The target was an AraC-type helix-turn-helix transcription regulator from Trichococcus, or possibly a single domain of that protein.

Target sequence: MVYEYCAAVRDFSTRHYSLLVKKAVNYIHMHLEEDLSLSIIADELYVNASHLSRKFKAETSKSIVDYINQKRIEEAKRYLERGNVSITEVALMVGFNDLNYFSRVFKKTTSLSPSQYSKHCFTET

Starting design, an 80-residue minibinder: GLDLRDIADRSAYDSLRGRLNRAFANYQRLHAAARSRSERARIYRIFLRRLRNIYLSVRGNPGLRAVWRRIAGRQIREAQ

Backbone model:
């Protein structure tokens, strides 16, 4: 019931996507902090990984990896703004397993390193 | 023959086992690569948080709760 309600609510933000891509997006959002890969998602949705990859990119204009990273960085920003957890802890909580990779993705997405972002939030307030 | 509930239940059990096993494998890899006692403690704390979040996603199903308790319980004992 809750899952079906959440899926229905998400349909309004993804209404142009095929059912397959909607399911992938929903799975990513519900499992964001867990180990995620194209193969894991394809297995969970009972589809061929290459088919999912092509359809996801075609409809969203992003690879599954880029989409996951974008959503993880969005969540990481919220944790850093609160200021009560270390950068290492934030990276792990949002599903990154490599701090250097997290830092590179974070800087690419936000133009600031995680450390710079955290300092900016608290220096300005 | 199998009924539809038995088939659906097996799929959910397989999904849950996969999620728990992947979480533990990630924990083991990160813990082995950690360079300090405080880093290992942080990795353990994040692992426990992840197990709890998995539990919350299945707590409405007694069978899945039992599987979670058995597997996560073993994983926690091995992590200690």
């Amino acid at each position: 019931m809750v899952y079906e309600y959440c899926a229905a609510v998400r349909d309004f933000s993804t209404r142009h996507y095929s059912l397959l891509v909607k399911k992938a997006v929903n799975y990513i959002h519900m499992h964001l902090e867990e180990d995620l890969s194209l193969s894991i998602i394809a297995d969970e949705l009972y589809v061929n990984a290459s088919h999912l990859s092509r359809k996801f990119k075609a409809e969203t204009s992003k690879s599954i990896v880029d989409y996951i990273n974008q959503k993880r960085i969005e969540e990481a920003k919220r944790y850093l703004e609160r200021g009560n957890v270390s950068i290492t802890e934030v990276a792990l909580m949002v599903g990154f397993n490599d701090l250097n990779y997290f830092s590179r993705v974070f800087k690419k997405t936000t133009s600031l390193s995680p450390s710079q972002y955290s300092k900016h939030c608290f220096t300005e307030t | 023959g199998l009924d539809l509930r038995d088939i659906a239940d097996r799929s959910a059990y397989d999904s849950l086992r996969g999620r728990l096993n992947r979480a533990f494998a990630n924990y083991q890899r990160l813990h082995a690569a950690a360079r300090s006692r405080s880093e290992r403690a942080r990795i353990y704390r994040i692992f426990l948080r992840r197990l709890r979040n998995i539990y919350l996603s299945v707590r409405g199903n007694p069978g899945l709760r039992a599987v979670w308790r058995r597997i996560a319980g073993r994983q926690i004992r091995e992590a200690q």

The site spanned both helices and loops of the target. One part was strongly acidic, with E33, E34, D35 and E44 lying among Y27, H31, I40 and Y46. The other offered the nonpolar side chains of L92 and M93, along with Y79, T88, E89 and the loop from G95 to N97. The binder met this surface with two helices, helix 1 mainly on the acidic part and helix 2 mainly around L92.

All structures here were computed, and every verdict on binding is a prediction drawn from a modeled interface score, not a measurement.

## Mutant 1: I54M

I54M, in helix 2, was predicted to impair binding severely. The original isoleucine only grazed target E34, yet with methionine the binder could not be placed on the target with confidence. So slight a contact does not explain so large a loss. Perhaps the compact, β-branched isoleucine helped hold the binder's own structure in a way that a long, flexible methionine could not. The starting design remained the current lead.

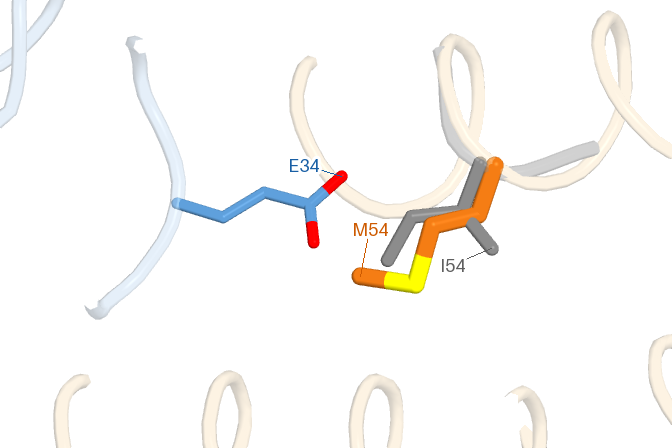
I54M near target E34, with the mutant laid onto the earlier design's pose, the old side chain in gray, the new one in orange and the target residue in blue. Dashes in these pictures mark polar contacts in a single prediction; only those that persist from model to model count as bonds in the text.

## Mutant 2: S11M

The helix 1 mutation S11M was far inferior by the score and was dropped. Serine had made a hydrogen bond to target Y46, and the mutant gave no reliable bound arrangement. Methionine often sits well against aromatic rings, but it has no hydroxyl, and here it apparently gave up the polar contact without supplying a useful replacement.

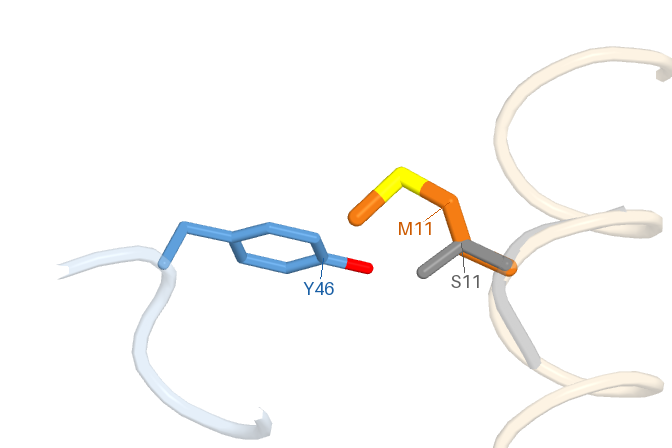
S11M and target Y46, with the mutant superimposed on the earlier design's pose.

## Mutant 3: R19N

With R19N, also in helix 1, predicted binding was sharply reduced. The arginine had rested against target H31 and formed a salt bridge with target E34, whereas the asparagine mutant had no convincing placement. Asparagine is polar, but it is neutral and much shorter, so it probably lacked both the charge and the reach that this acidic region called for. R19 was retained.

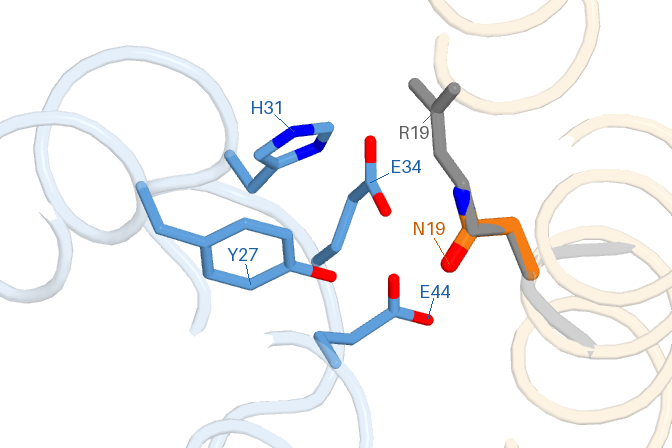
R19N overlaid on the earlier design's pose, with target Y27, H31, E34 and E44.

## Mutant 4: S11R

S11R was predicted to improve binding greatly, and this mutant became the current lead. The serine's hydrogen bond to target Y46 gave way to packing between the arginine and that tyrosine. Arginine can offer an aromatic ring both an aliphatic stem and a flat, positively charged guanidinium group, and its charge also complements an acidic surface. Since methionine had fared badly at the same position, length alone was unlikely to be the reason for the gain.

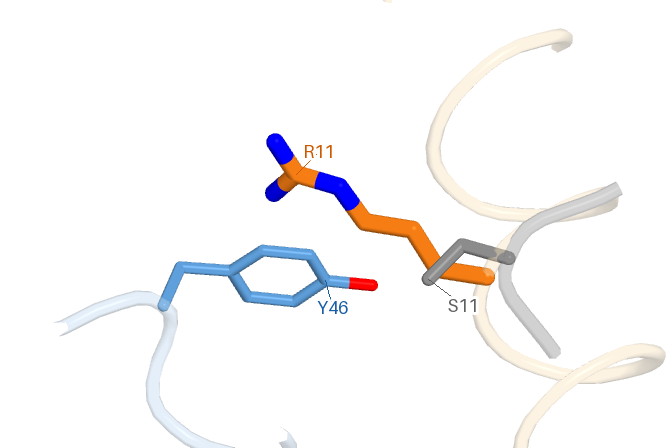
S11R beside target Y46.

## Mutant 5: I46W

Predicted binding fell steeply with I46W in helix 2, and the mutation was discarded. In the current lead, the isoleucine lay against target E89 and L92. With tryptophan there, the model of the complex became unreliable. Both residues are hydrophobic, so the likely trouble was shape: a large, rigid indole may not fit where helix 2 closely approaches the target.

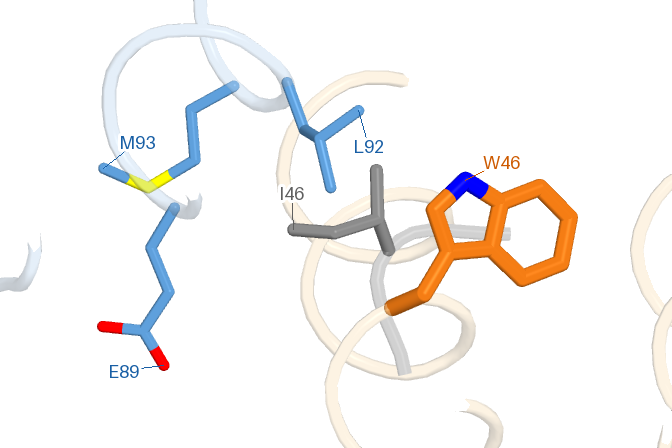
I46W with target E89, L92 and M93.

## Mutant 6: R42L

R42L, one turn earlier in helix 2, was superior by the score and was carried forward alongside S11R. The arginine had made packing contacts with target T88, E89 and L92, but no salt bridge, despite the nearby glutamate. Leucine touched the same residues. The position therefore seemed to serve mainly as nonpolar surface, which leucine can present to the T88 methyl group and to L92 without the cost of restraining a long, charged side chain.

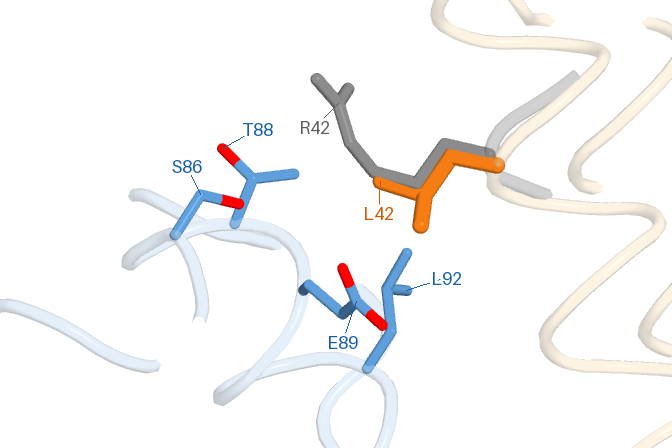
R42L with target S86, T88, E89 and L92.

## Mutant 7: D6N

Predicted binding was improved by D6N, in a loop near the binder's N-terminus. Neither aspartate nor asparagine made a persistent contact with the target, so the contacts leave the gain unexplained. Removing a negative charge might have eased long-range repulsion from the acidic site, or it might have changed the loop's behavior. The current lead now carried D6N+S11R+R42L.

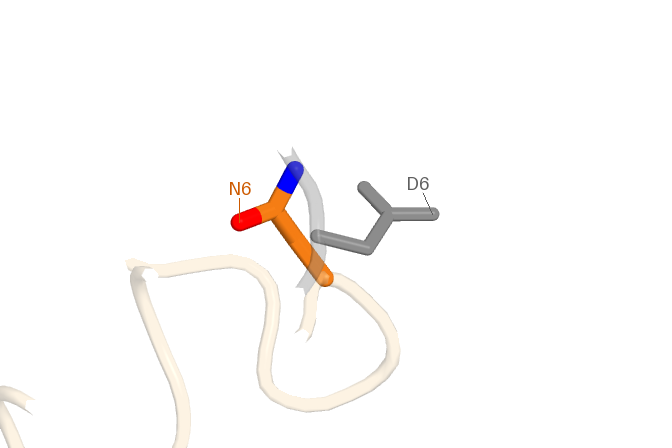
D6N in the binder, with no target residue close enough to be drawn.

## Mutant 8: S15R

S15R, in helix 1, was inferior by the score, so the serine stayed. Its hydrogen bond to target E44 had been replaced by a salt bridge and packing against the same glutamate. On paper that looks like a good trade, but an exposed salt bridge must pay for displacing water and ordering a flexible side chain. The serine already reached E44 and may have done so more cheaply.

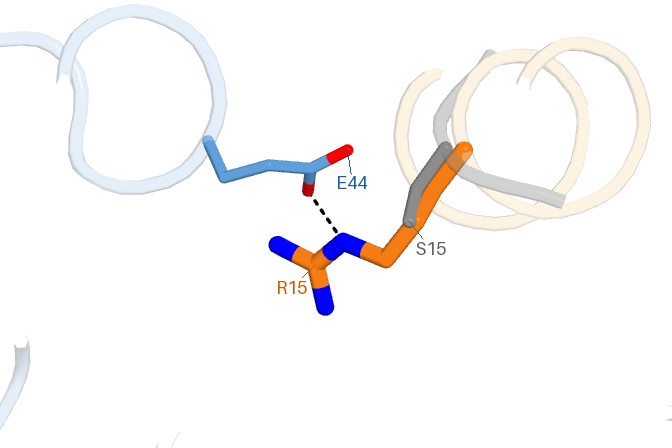
S15R next to target E44.

## Mutant 9: I54L

The conservative mutation I54L was predicted to impair binding and was not kept. Leucine, like isoleucine, only brushed target E34, and the differences appeared elsewhere. Binder N26 lost its hydrogen bond to target D35 and exchanged its packing against target N97 for a hydrogen bond, while binder R50 lost its own hydrogen bond to N97. Together with I54M, this suggested that the shape of residue 54 mattered indirectly, perhaps by setting how the binder's helices sat against the target.

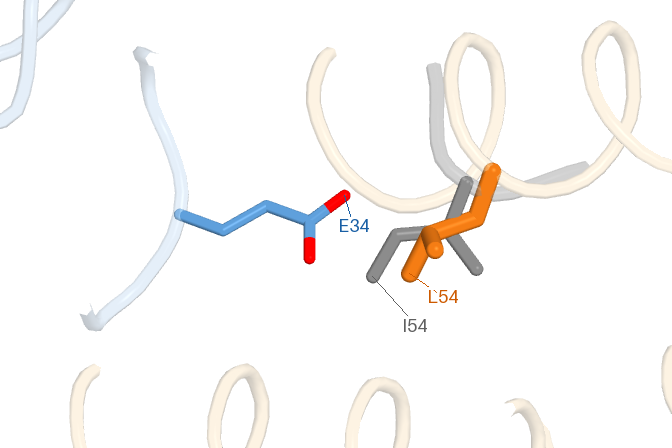
I54L near target E34.

## Mutant 10: R19E

Reversing a charge with R19E gave a mutant that was far inferior by the score. In the current lead, R19 lay against target H31, hydrogen-bonded to it and formed a salt bridge with target E34. The glutamate mutant yielded no trustworthy complex. A carboxylate here would be expected to repel E34, but neutral asparagine had also done very poorly, so losing the arginine's own contacts was probably damaging enough. The current lead stood.

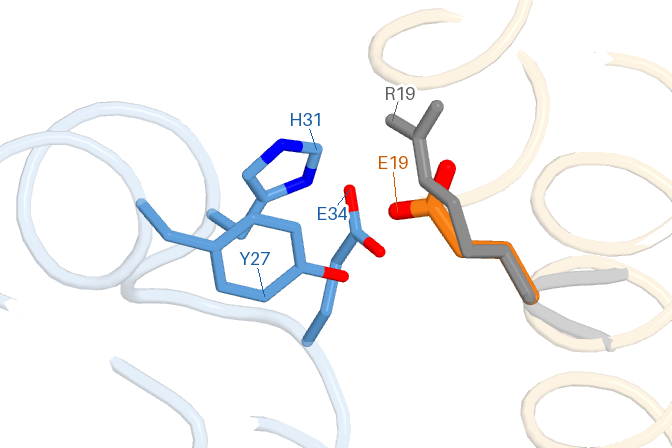
R19E placed on the earlier design's pose, with target Y27, H31 and E34.

## Mutant 11: R11W

With R11W, predicted binding was reduced, and R11 was kept. Tryptophan preserved the packing against target Y46 and added a hydrogen bond to it. Farther away, binder N26 and R50 underwent the same changes seen with I54L, and R50 also gained a hydrogen bond to the backbone of target E33. The loss could reflect that rearrangement, the missing positive charge, or both. Of the residues tried at position 11, the only cationic one ranked above serine, methionine and tryptophan, which is consistent with a role for charge.

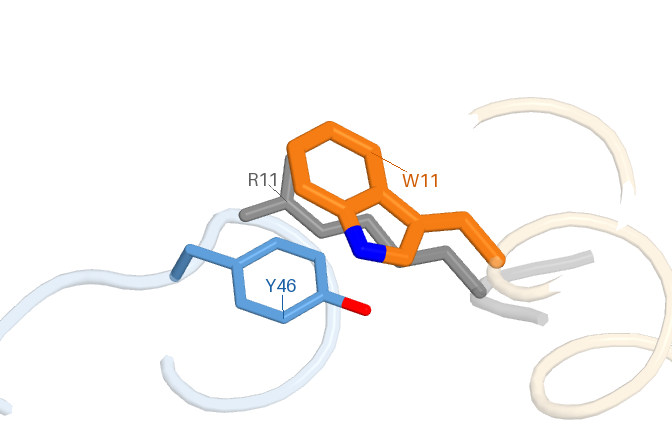
R11W beside target Y46.

## Mutant 12: R50E

R50E, in helix 2, was predicted to impair binding drastically and was set aside. The arginine had formed hydrogen bonds with the backbone of target L92 and with target N97, and once it was replaced the binder's position became uncertain. A glutamate side chain is shorter and cannot ordinarily donate a hydrogen bond to a backbone carbonyl. It also brought negative charge near target E33, which may have compounded the loss.

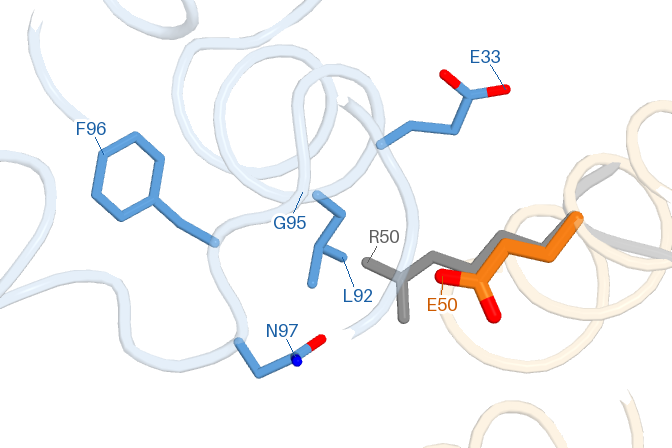
R50E laid onto the earlier design's pose, with target E33, L92, G95, F96 and N97.

## Mutant 13: R45K

Predicted binding was essentially unchanged by R45K in helix 2. Arginine had formed a salt bridge with target E89, and lysine formed one too. What seemed to count here was a positive charge on a long side chain, with no special need for the guanidinium group. As the mutant offered no clear advantage, the current lead kept R45.

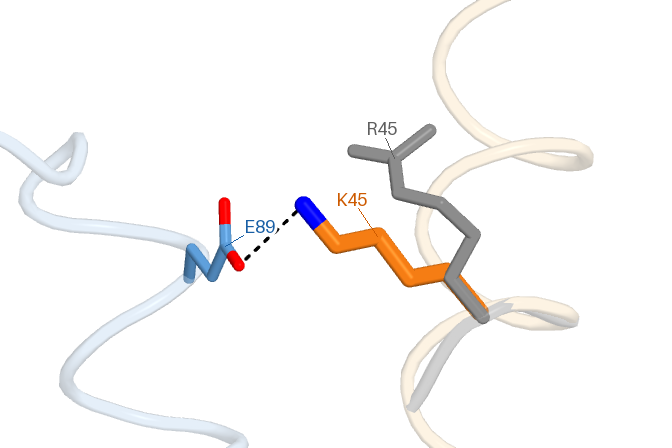
R45K with target E89.

## Mutant 14: R17E

R17E scored about level with the current lead and was not carried forward. Although position 17 lies in helix 1, neither side chain engaged the target consistently. The contrast with R19E, just two residues away, suggested that the cost of a charge reversal depended on where the side chain pointed. It also argued against explaining the D6N gain by the binder's net charge alone.

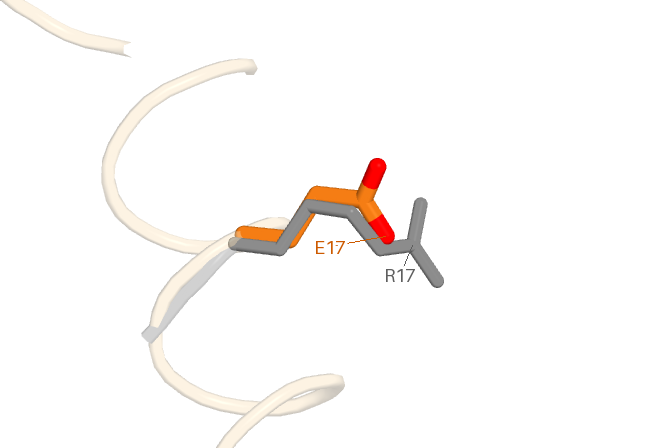
R17E in the binder, with no target residue near enough to show.

## Mutant 15: I46E

I46E was markedly inferior by the score, and the isoleucine stayed. It had been nestled against target L92 in the current lead, whereas no dependable binding mode emerged with glutamate. A carboxylate in that spot would probably lose water against a nonpolar surface while sitting close to target E89. Along with I46W, this pointed to a need for a side chain that is both hydrophobic and modest in size.

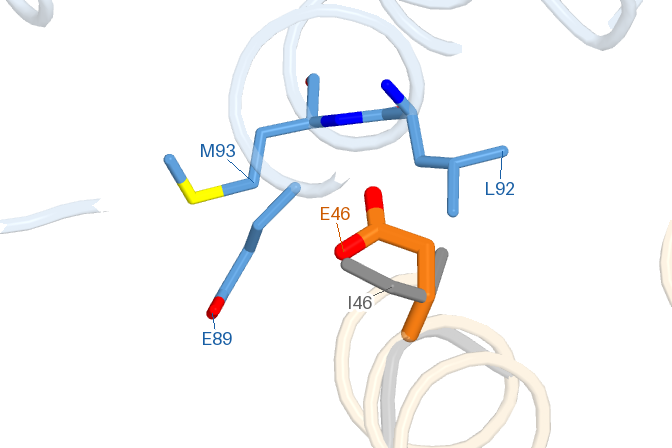
I46E superimposed on the earlier design's pose, with target E89, L92 and M93.

## Mutant 16: S15K

S15K reduced predicted binding and was not adopted. In place of the serine's hydrogen bond to target E44, lysine made a salt bridge with that glutamate and leaned against both it and target Y46. As with S15R, additional contacts did not bring a better score. Two long, cationic residues had now ranked below serine, so this position appeared to prefer a small hydrogen-bonding group.

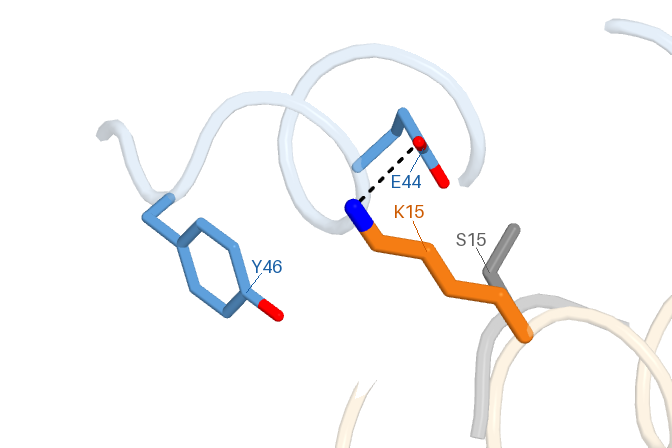
S15K with target E44 and Y46.

## The final design and what the target favors

The best design overall was D6N+S11R+R42L. It was far superior to the start by the score, and its interface was predicted with confidence.

Final sequence: GLDLRNIADRRAYDSLRGRLNRAFANYQRLHAAARSRSERALIYRIFLRRLRNIYLSVRGNPGLRAVWRRIAGRQIREAQ

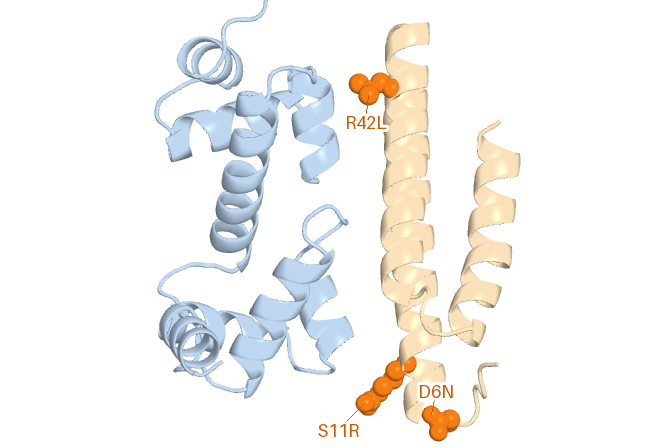
The whole final complex, with the target in pale blue, the binder in pale orange and the side chains that differ from the start as orange spheres.

On helix 1, the predictions favored arginine at position 11 against target Y46, a small serine at 15 to hydrogen-bond with target E44, and arginine at 19 to engage target H31 and E34. Binder R22, N26 and L30 extended this face over target D35, I40 and N97, although they were never varied.

On helix 2, they favored medium-sized aliphatic residues around target L92, namely leucine at 42 and isoleucine at 46. Either arginine or lysine served at 45 opposite target E89, and arginine at 50 supplied hydrogen bonds to the target's L92 backbone and N97. Binder R49 met target Y79 and M93, and binder N53 met target E33, but neither was tested. Isoleucine at 54 and asparagine at 6 were also preferred, despite making little or no contact with the target.

The predictions argued against acidic residues at binder positions 19, 46 and 50, a short neutral residue at 19, a bulky ring at 46, methionine or tryptophan at 11, and even conservative swaps at 54. Nor did the acidic site reward positive charge everywhere: at 15, where a small polar residue already reached its partner, long basic side chains lowered predicted binding.